# Fitting a helical minibinder to ALG13

A surface that mixes hydrophobic side chains with charged ones poses a chemical problem: a binder must shield the first from water without burying the second unpaired. The target here, the UDP-N-acetylglucosamine transferase subunit ALG13 from Propionibacteriales, offers such a surface, mostly on helices. Every structure and outcome below is computed, and none is measured.

Target sequence: MRVLTMVGTDHHPFHRLVRWVDEWSRRFPADDCMIQYGTSMPPRHARGLAYVEPDELNAWMDKAQVLVCHGGPTTIVEARRLGRRPIVVPRRSRWGEHVDDHQYLFTDRLAQTGQVLTATTQHEFELLLDAALADPVMVRRGDTDDDRKTAATVQRFGSLVAGLFS

The starting binder has 84 residues and three helices: MIEIFNLFMEIFVLLIEILKKYKNKKNFKKNLKKIKKIFKEYLKEILEEELEDEDDEEEIEEDYQILKYFEEDLDGFVEVMKKR

Here is the predicted structure of the unmutated complex.
């Protein structure tokens, strides 16, 4: 599996992202691309599952060369935890993909700081996905000075929360 | 500004790790309510410190909306975890 796509579990279907990835995948063997398609129409060429158990999805995320996902914070955070910079296409309310545009606001903020890659049109998306497959540096996060500066504050939060389970 | 948002993301990463580690503990649901409260208060205090030094109220409002979205998305994640 080279590309894993995750549209999340929202009631609203995300047909647009499934279609973009599925059409792109026709240039490759079907087994190269896996789509978790939720409530969307299933892909015609790529491999697809509507829902995937969290542990299995994490194993797939760790194996895939490139991650594509909707603008869900938890999905993006999981990619970040695995050292990955995903390609994010946010759901939009005007196309019936979400109740509001919070995914767009969130994705835009992350893209401004280089934490994700994003595209707004199908053509841009296909070019971006091709580039990401050709260049592993685009999809891997490295350590940053900002991460080091925040570590103590993050550790204090973690200790407080973990203490609840002692 | 960028530093604060990166801090939010790192805190959320650690929160997800902790929730996964302790999902099978006896008091998980009870502690989850406490954890959500701690998460909100911690991030709110960081935002309030930023507000004292920041001129752009619209950007701070956007950050607050993003935090609310994090909480909503976290609820969905937790529901999936509880099904196990």
């Amino acid at each position: 599996m080279r590309v894993l796509t995750m549209v999340g579990t929202d009631h609203h279907p995300f047909h647009r992202l499934v279609r973009w990835v599925d059409e792109w995948s026709r240039r490759f063997p079907a087994d190269d691309c896996m789509i978790q398609y939720g409530t969307s129409m299933p892909p015609r060429h790529a491999r697809g599952l509507a829902y995937v158990e969290p542990d299995e999805l994490n194993a797939w995320m760790d194996k895939a060369q490139v991650l594509v996902c909707h603008g869900g914070p938890t999905t993006i955070v999981e990619a970040r935890r695995l050292g990955r910079r995903p390609i994010v296409v946010p759901r939009r309310s005007r196309w019936g993909e979400h109740v509001d545009d919070h995914q767009y606001l969130f994705t835009d903020r992350l893209a401004q700081t280089g934490q994700v890659l994003t595209a707004t049109t199908q053509h841009e998306f296909e070019l971006l996905l091709d580039a990401a497959l050709a260049d592993p540096v685009m999809v891997r996060r490295g350590d940053t000075d900002d991460d080091r500066k925040t570590a103590a504050t993050v550790q204090r939060f973690g200790s407080l929360v973990a203490g609840l389970f002692s | 500004m960028i530093e604060i948002f990166n801090l939010f993301m790192e805190i959320f990463v650690l929160l997800i790790e902790i929730l996964k580690k302790y999902k099978n503990k006896k008091n998980f649901k009870k502690n989850l309510k406490k954890i959500k409260k701690i998460f909100k208060e911690y991030l709110k205090e960081i935002l309030e410190e930023e507000l004292e030094d920041e001129d752009d109220e619209e950007e701070i409002e956007e950050d607050y909306q993003i935090l609310k979205y994090f909480e909503e998305d976290l609820d969905g994640f937790v529901e999936v975890m509880k099904k196990r």

Each step makes one or more swaps in the working design, the best binder so far, and is compared with it.

## Step 1: I16Y

I16Y, in helix 1 of the binder, is predicted to weaken binding greatly. The isoleucine only grazes target V77 and E78. With tyrosine, no reliable pose emerges, so the contacts cannot explain the loss, though the ring may be too bulky. The swap is dropped.

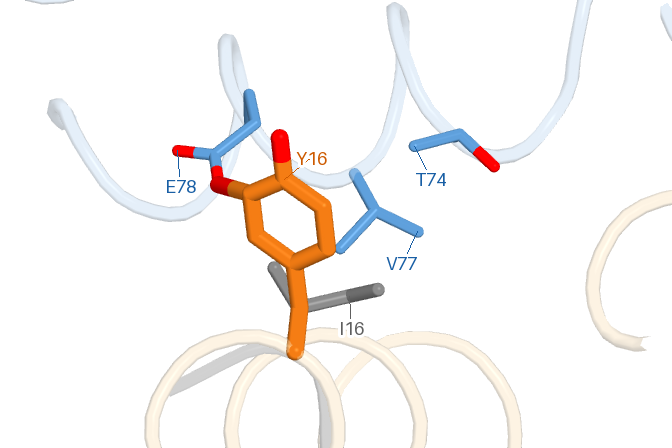
I16Y near target T74, V77 and E78, with the old side chain gray, the new one orange and target residues blue. Dashes in these pictures mark polar contacts in a single prediction; a bond that most other predictions lack is treated as absent in the text.

## Step 2: Y22F

Introduced into helix 1, Y22F leaves the predicted affinity about the same. Tyrosine rests against target A162 and F165, while phenylalanine keeps only F165. The hydroxyl appears dispensable, but removing it gains nothing, so Y22 stays.

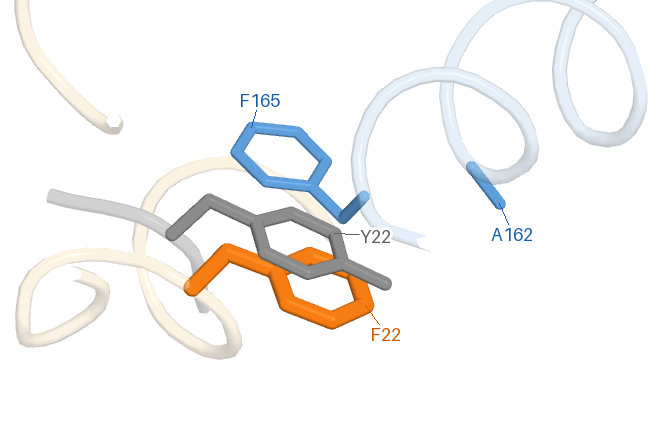
Y22F beside target A162 and F165.

## Step 3: I11A/E17I/I35L

With I11A/E17I/I35L, the modelled hold on the target is looser. Originally, binder I11 and E17 in helix 1 touch target F157 and R81 respectively, and I35 in helix 2 meets target V161, L164 and F165. The variant cannot be placed confidently. Lost hydrophobic fit is plausible, but no single swap can be blamed, and none is kept.

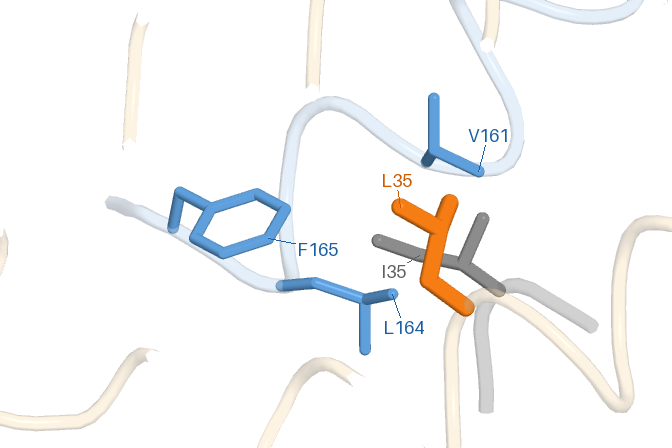
I35L beside target V161, L164 and F165.

## Step 4: I35Q/F70W/D73S

Relative to the working design, I35Q/F70W/D73S is expected to bind far worse. Glutamine brings a polar amide to I35's hydrophobic site. In helix 3, tryptophan enlarges a ring that lies against target P73 and F106, and serine replaces an aspartate hydrogen-bonded to target T74. Any of these could matter, and no dependable pose helps separate them. All are discarded.

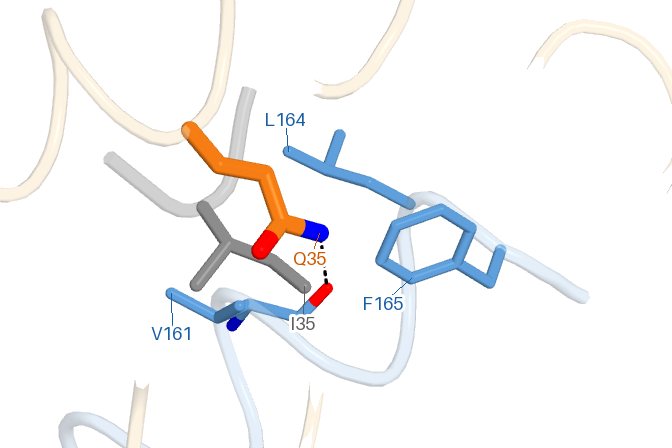
I35Q beside target V161, L164 and F165.

## Step 5: I38V

For this binder, I38V in helix 2 hinders predicted binding. Isoleucine reaches target F157 and L160, whereas valine, one carbon smaller, reaches only F157. Binder Q65 also loses its hydrogen bond to target H102. The patch probably needs the longer side chain, and I38 remains.

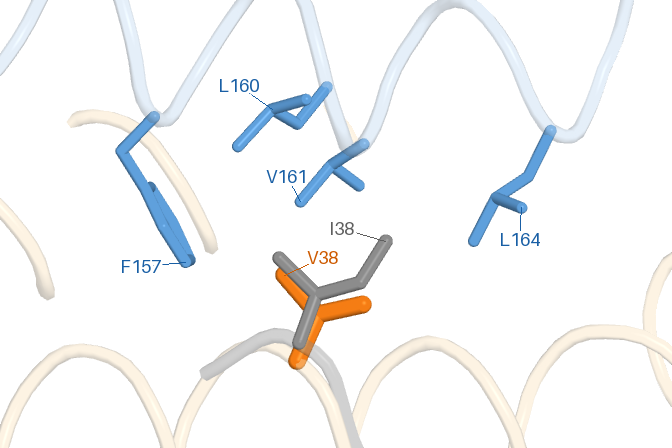
I38V among target F157, L160, V161 and L164.

## Step 6: E59W

E59W, in helix 3, leaves the computed stability of the complex essentially unchanged. Glutamate barely reaches target R109. Tryptophan lies against it, as aromatic rings often do with arginine, and binder I46 picks up target T153. The added contact brings no clear benefit, so E59 stays.

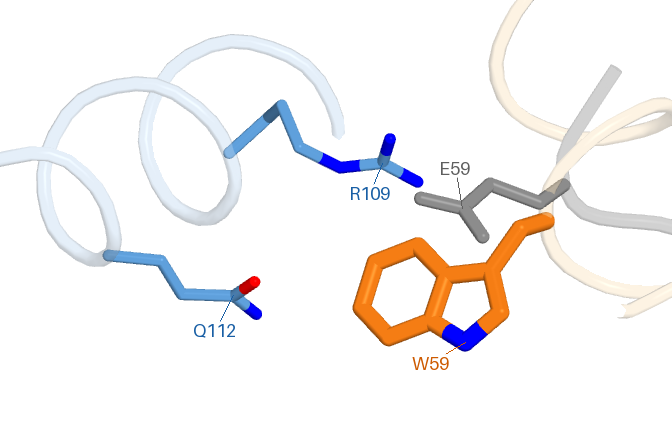
E59W near target R109 and Q112.

## Step 7: Y42H

Y42H, in helix 2, weakens predicted binding. Tyrosine touches target T153 and F157 and hydrogen-bonds to the T153 backbone. Histidine keeps only the F157 contact, probably because it is too short to do both jobs. New polar contacts elsewhere, including binder N6 with target Q115, do not make up the difference. Y42 is retained.

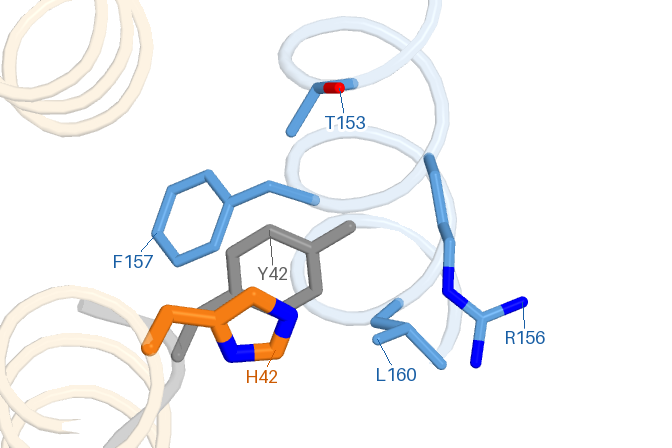
Y42H among target T153, R156, F157 and L160.

## Step 8: N6W/N31I/Y69M

Introducing N6W/N31I/Y69M compromises the predicted affinity. Each original residue makes hydrogen bonds: N6 in helix 1 to target R80 and D147, N31 in helix 2 to the target L164 backbone, and Y69 in helix 3 to target Q103. The replacements are largely nonpolar and may leave those partners unsatisfied, although the pose is too uncertain to tell. The set is dropped.

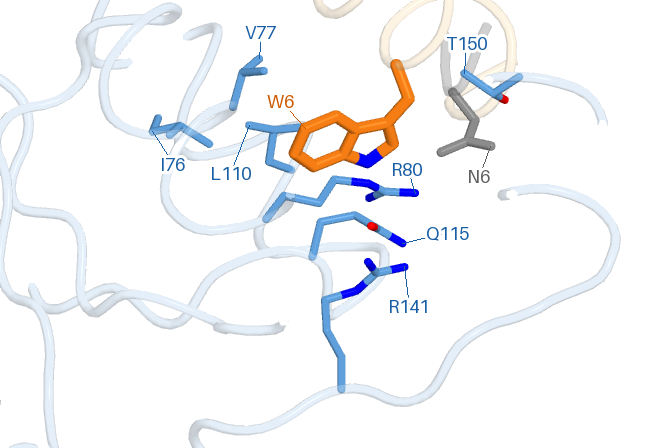
N6W amid target I76, V77, R80, L110, Q115, R141 and T150.

## Step 9: I38W/E62W/L74H

I38W/E62W/L74H loosens the binder's modelled grip. In helix 3, binder E62 had touched target L105 and formed a salt bridge with R109, while binder L74 had no steady target contact. Tryptophan removes the charge at 62 and may crowd target F157 and L160 at 38. With no trustworthy pose, the cause remains open. None is adopted.

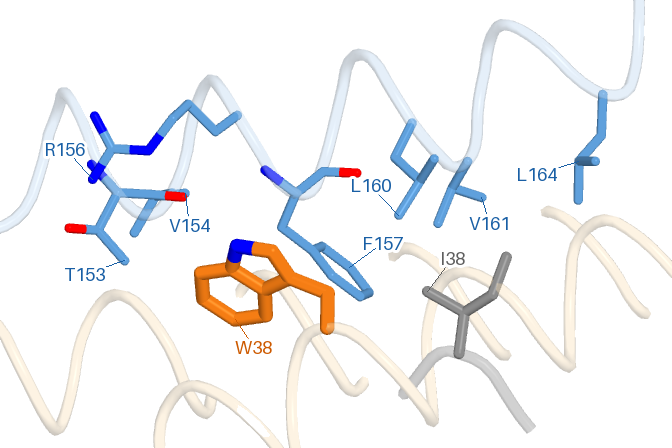
I38W, with the variant laid onto the earlier design's pose, near target T153, V154, R156, F157, L160, V161 and L164.

## Step 10: E3Y/I66Q/Y69Q

Compared with the working design, E3Y/I66Q/Y69Q is predicted to bind worse. In the binder's opening loop, Y3 replaces a like-charge approach to target D146 with packing. In helix 3, however, Q66 only brushes target F106, where isoleucine covered L105, F106 and R109. Q69 keeps target H102 but loses P73 and Q103. These losses plausibly outweigh any electrostatic relief, and the swaps are discarded.

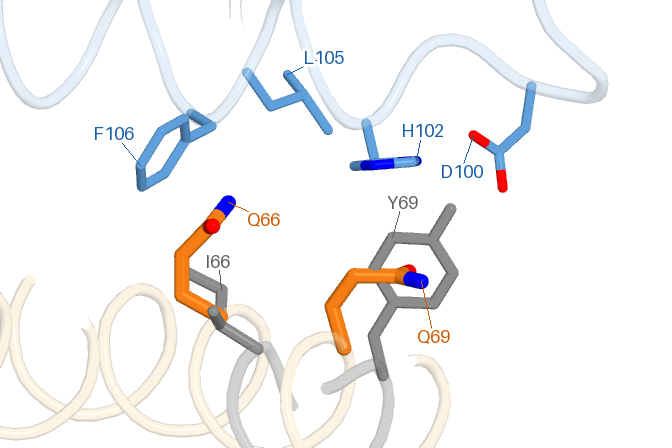
Y69Q and I66Q, with the old binder laid onto the new pose, near target D100, H102, L105 and F106.

## Step 11: D73W

D73W, in helix 3, is roughly neutral for predicted binding. Aspartate touches target P73 and hydrogen-bonds to the side chain and backbone of target T74. Tryptophan gives up those bonds but spreads over target P73, H102 and F106, while helix 1 sheds some packing. Gains and losses may cancel, and D73 stays.

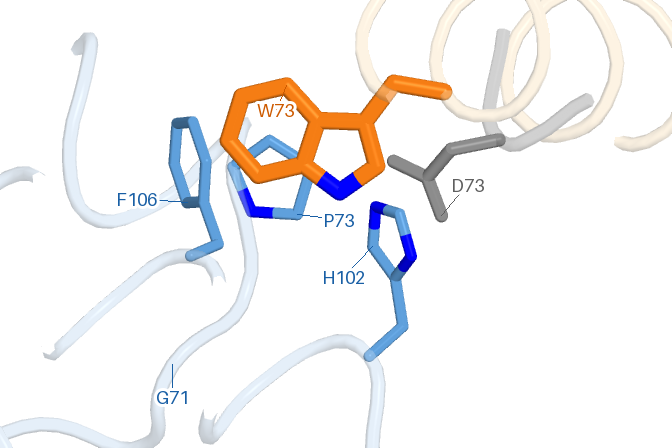
D73W, with the old binder laid onto the new pose, near target G71, P73, H102 and F106.

## Step 12: D73E

D73E greatly stabilizes the modelled complex. Glutamate keeps the charge and adds one methylene. It still touches target P73 but loses the T74 hydrogen bonds, so its own contacts do not explain the gain.

Elsewhere, binder M9 trades target R80 for P73, binder E10 and E17 form salt bridges with target R81, and E10 no longer crowds the like-charged target D147. The swap may let the whole binder seat better. D73E enters the working design.

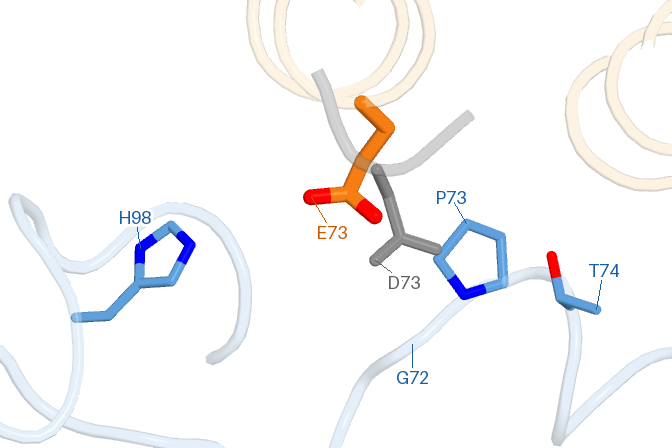
D73E near target G72, P73, T74 and H98.

## Step 13: F5E/Q65T/F70Y

F5E/Q65T/F70Y is predicted to weaken binding sharply. In helix 1, E5 gains a salt bridge with target R109 and touches L110, but loses phenylalanine's contact with target F106. In helix 3, T65 touches target H102 without glutamine's hydrogen bond, and Y70 retains target P73 and F106. Adding a charge and a hydroxyl beside hydrophobic residues may be costly, though neither is tested alone. The set is rejected.

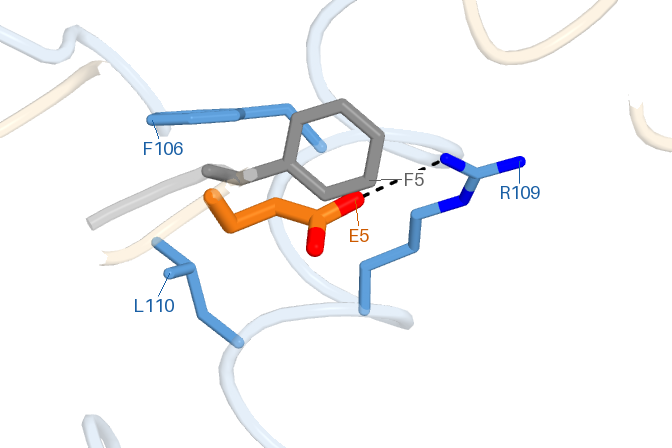
F5E beside target F106, R109 and L110.

## Step 14: M9F/Y42F/K68D

With M9F/Y42F/K68D introduced, the predicted affinity falls steeply. In helix 1, flexible M9 fits among target P73, I76, V77, F106 and L110. The rigid ring loses P73 and I76 and reaches Q115 instead. F42 still packs but, like H42 earlier, lacks tyrosine's hydrogen bonding to the target backbone. In helix 3, D68 scarcely reaches target H102, which lysine rested against. Several causes are plausible, and all three swaps are dropped.

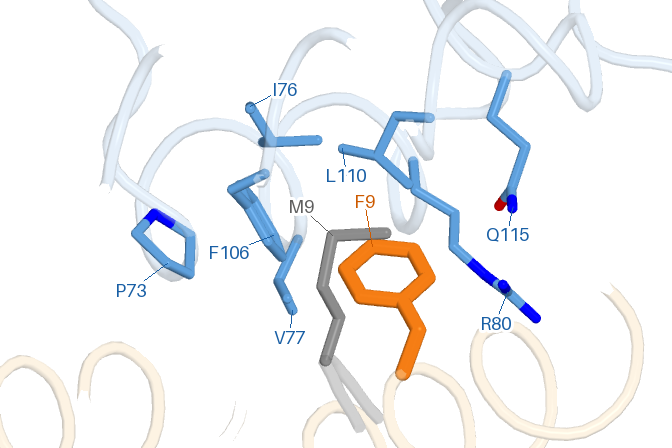
M9F among target P73, I76, V77, R80, F106, L110 and Q115.

## Step 15: E10N/V13A/E52K

E10N/V13A/E52K tightens the predicted hold on the target. In helix 1, N10 exchanges glutamate's salt bridges with target R80 and R81 for hydrogen bonds to R80 and D147. A neutral amide both donates and accepts, which may suit this oppositely charged pair. The smaller A13 still touches target V77, and position 52 in helix 2 has no steady target contact before or after. Binder N6 also gains a hydrogen bond to target R141. The swaps are kept together, with no individual credit assigned.

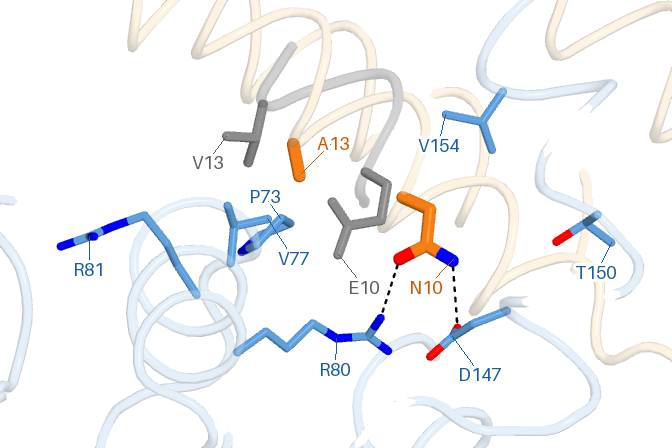
E10N and V13A near target P73, V77, R80, R81, D147, T150 and V154.

## What the target asks of a binder

The best design carries E10N/V13A/E52K/D73E. Its interface is modelled with confidence, and it is predicted to bind far better than the start.

Final sequence: MIEIFNLFMNIFALLIEILKKYKNKKNFKKNLKKIKKIFKEYLKEILEEELKDEDDEEEIEEDYQILKYFEEELDGFVEVMKKR

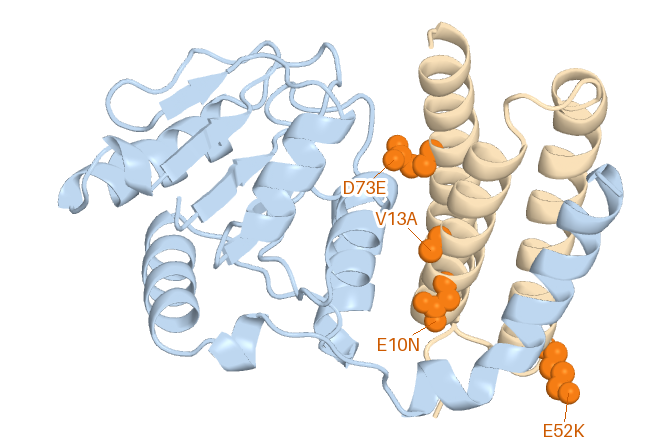
The whole final complex, with the target pale blue, the binder pale orange and side chains that differ from the start as orange spheres.

The predictions favor hydrophobic cover for two regions. Binder I11, I35, I38 and Y42 lie along the target helix from T153 to F165, while binder F5, M9, I66, Y69 and F70 cover the area around target P73, F106 and R109. Single swaps support isoleucine over valine at binder position 38 and tyrosine over histidine at 42. Evidence for the others comes from combined swaps.

Among the binder's polar residues, glutamate at 73 has the clearest support. The favored design also presents asparagines at 6 and 10 to target R80 and D147, alongside a small alanine at 13.

The predictions argue against tyrosine at binder position 16 and, less directly, against making the hydrophobic contacts polar or stripping hydrogen-bonding groups from 6, 31, 42 and 69. Tryptophan at 59 or 73 adds local contact without a predicted gain.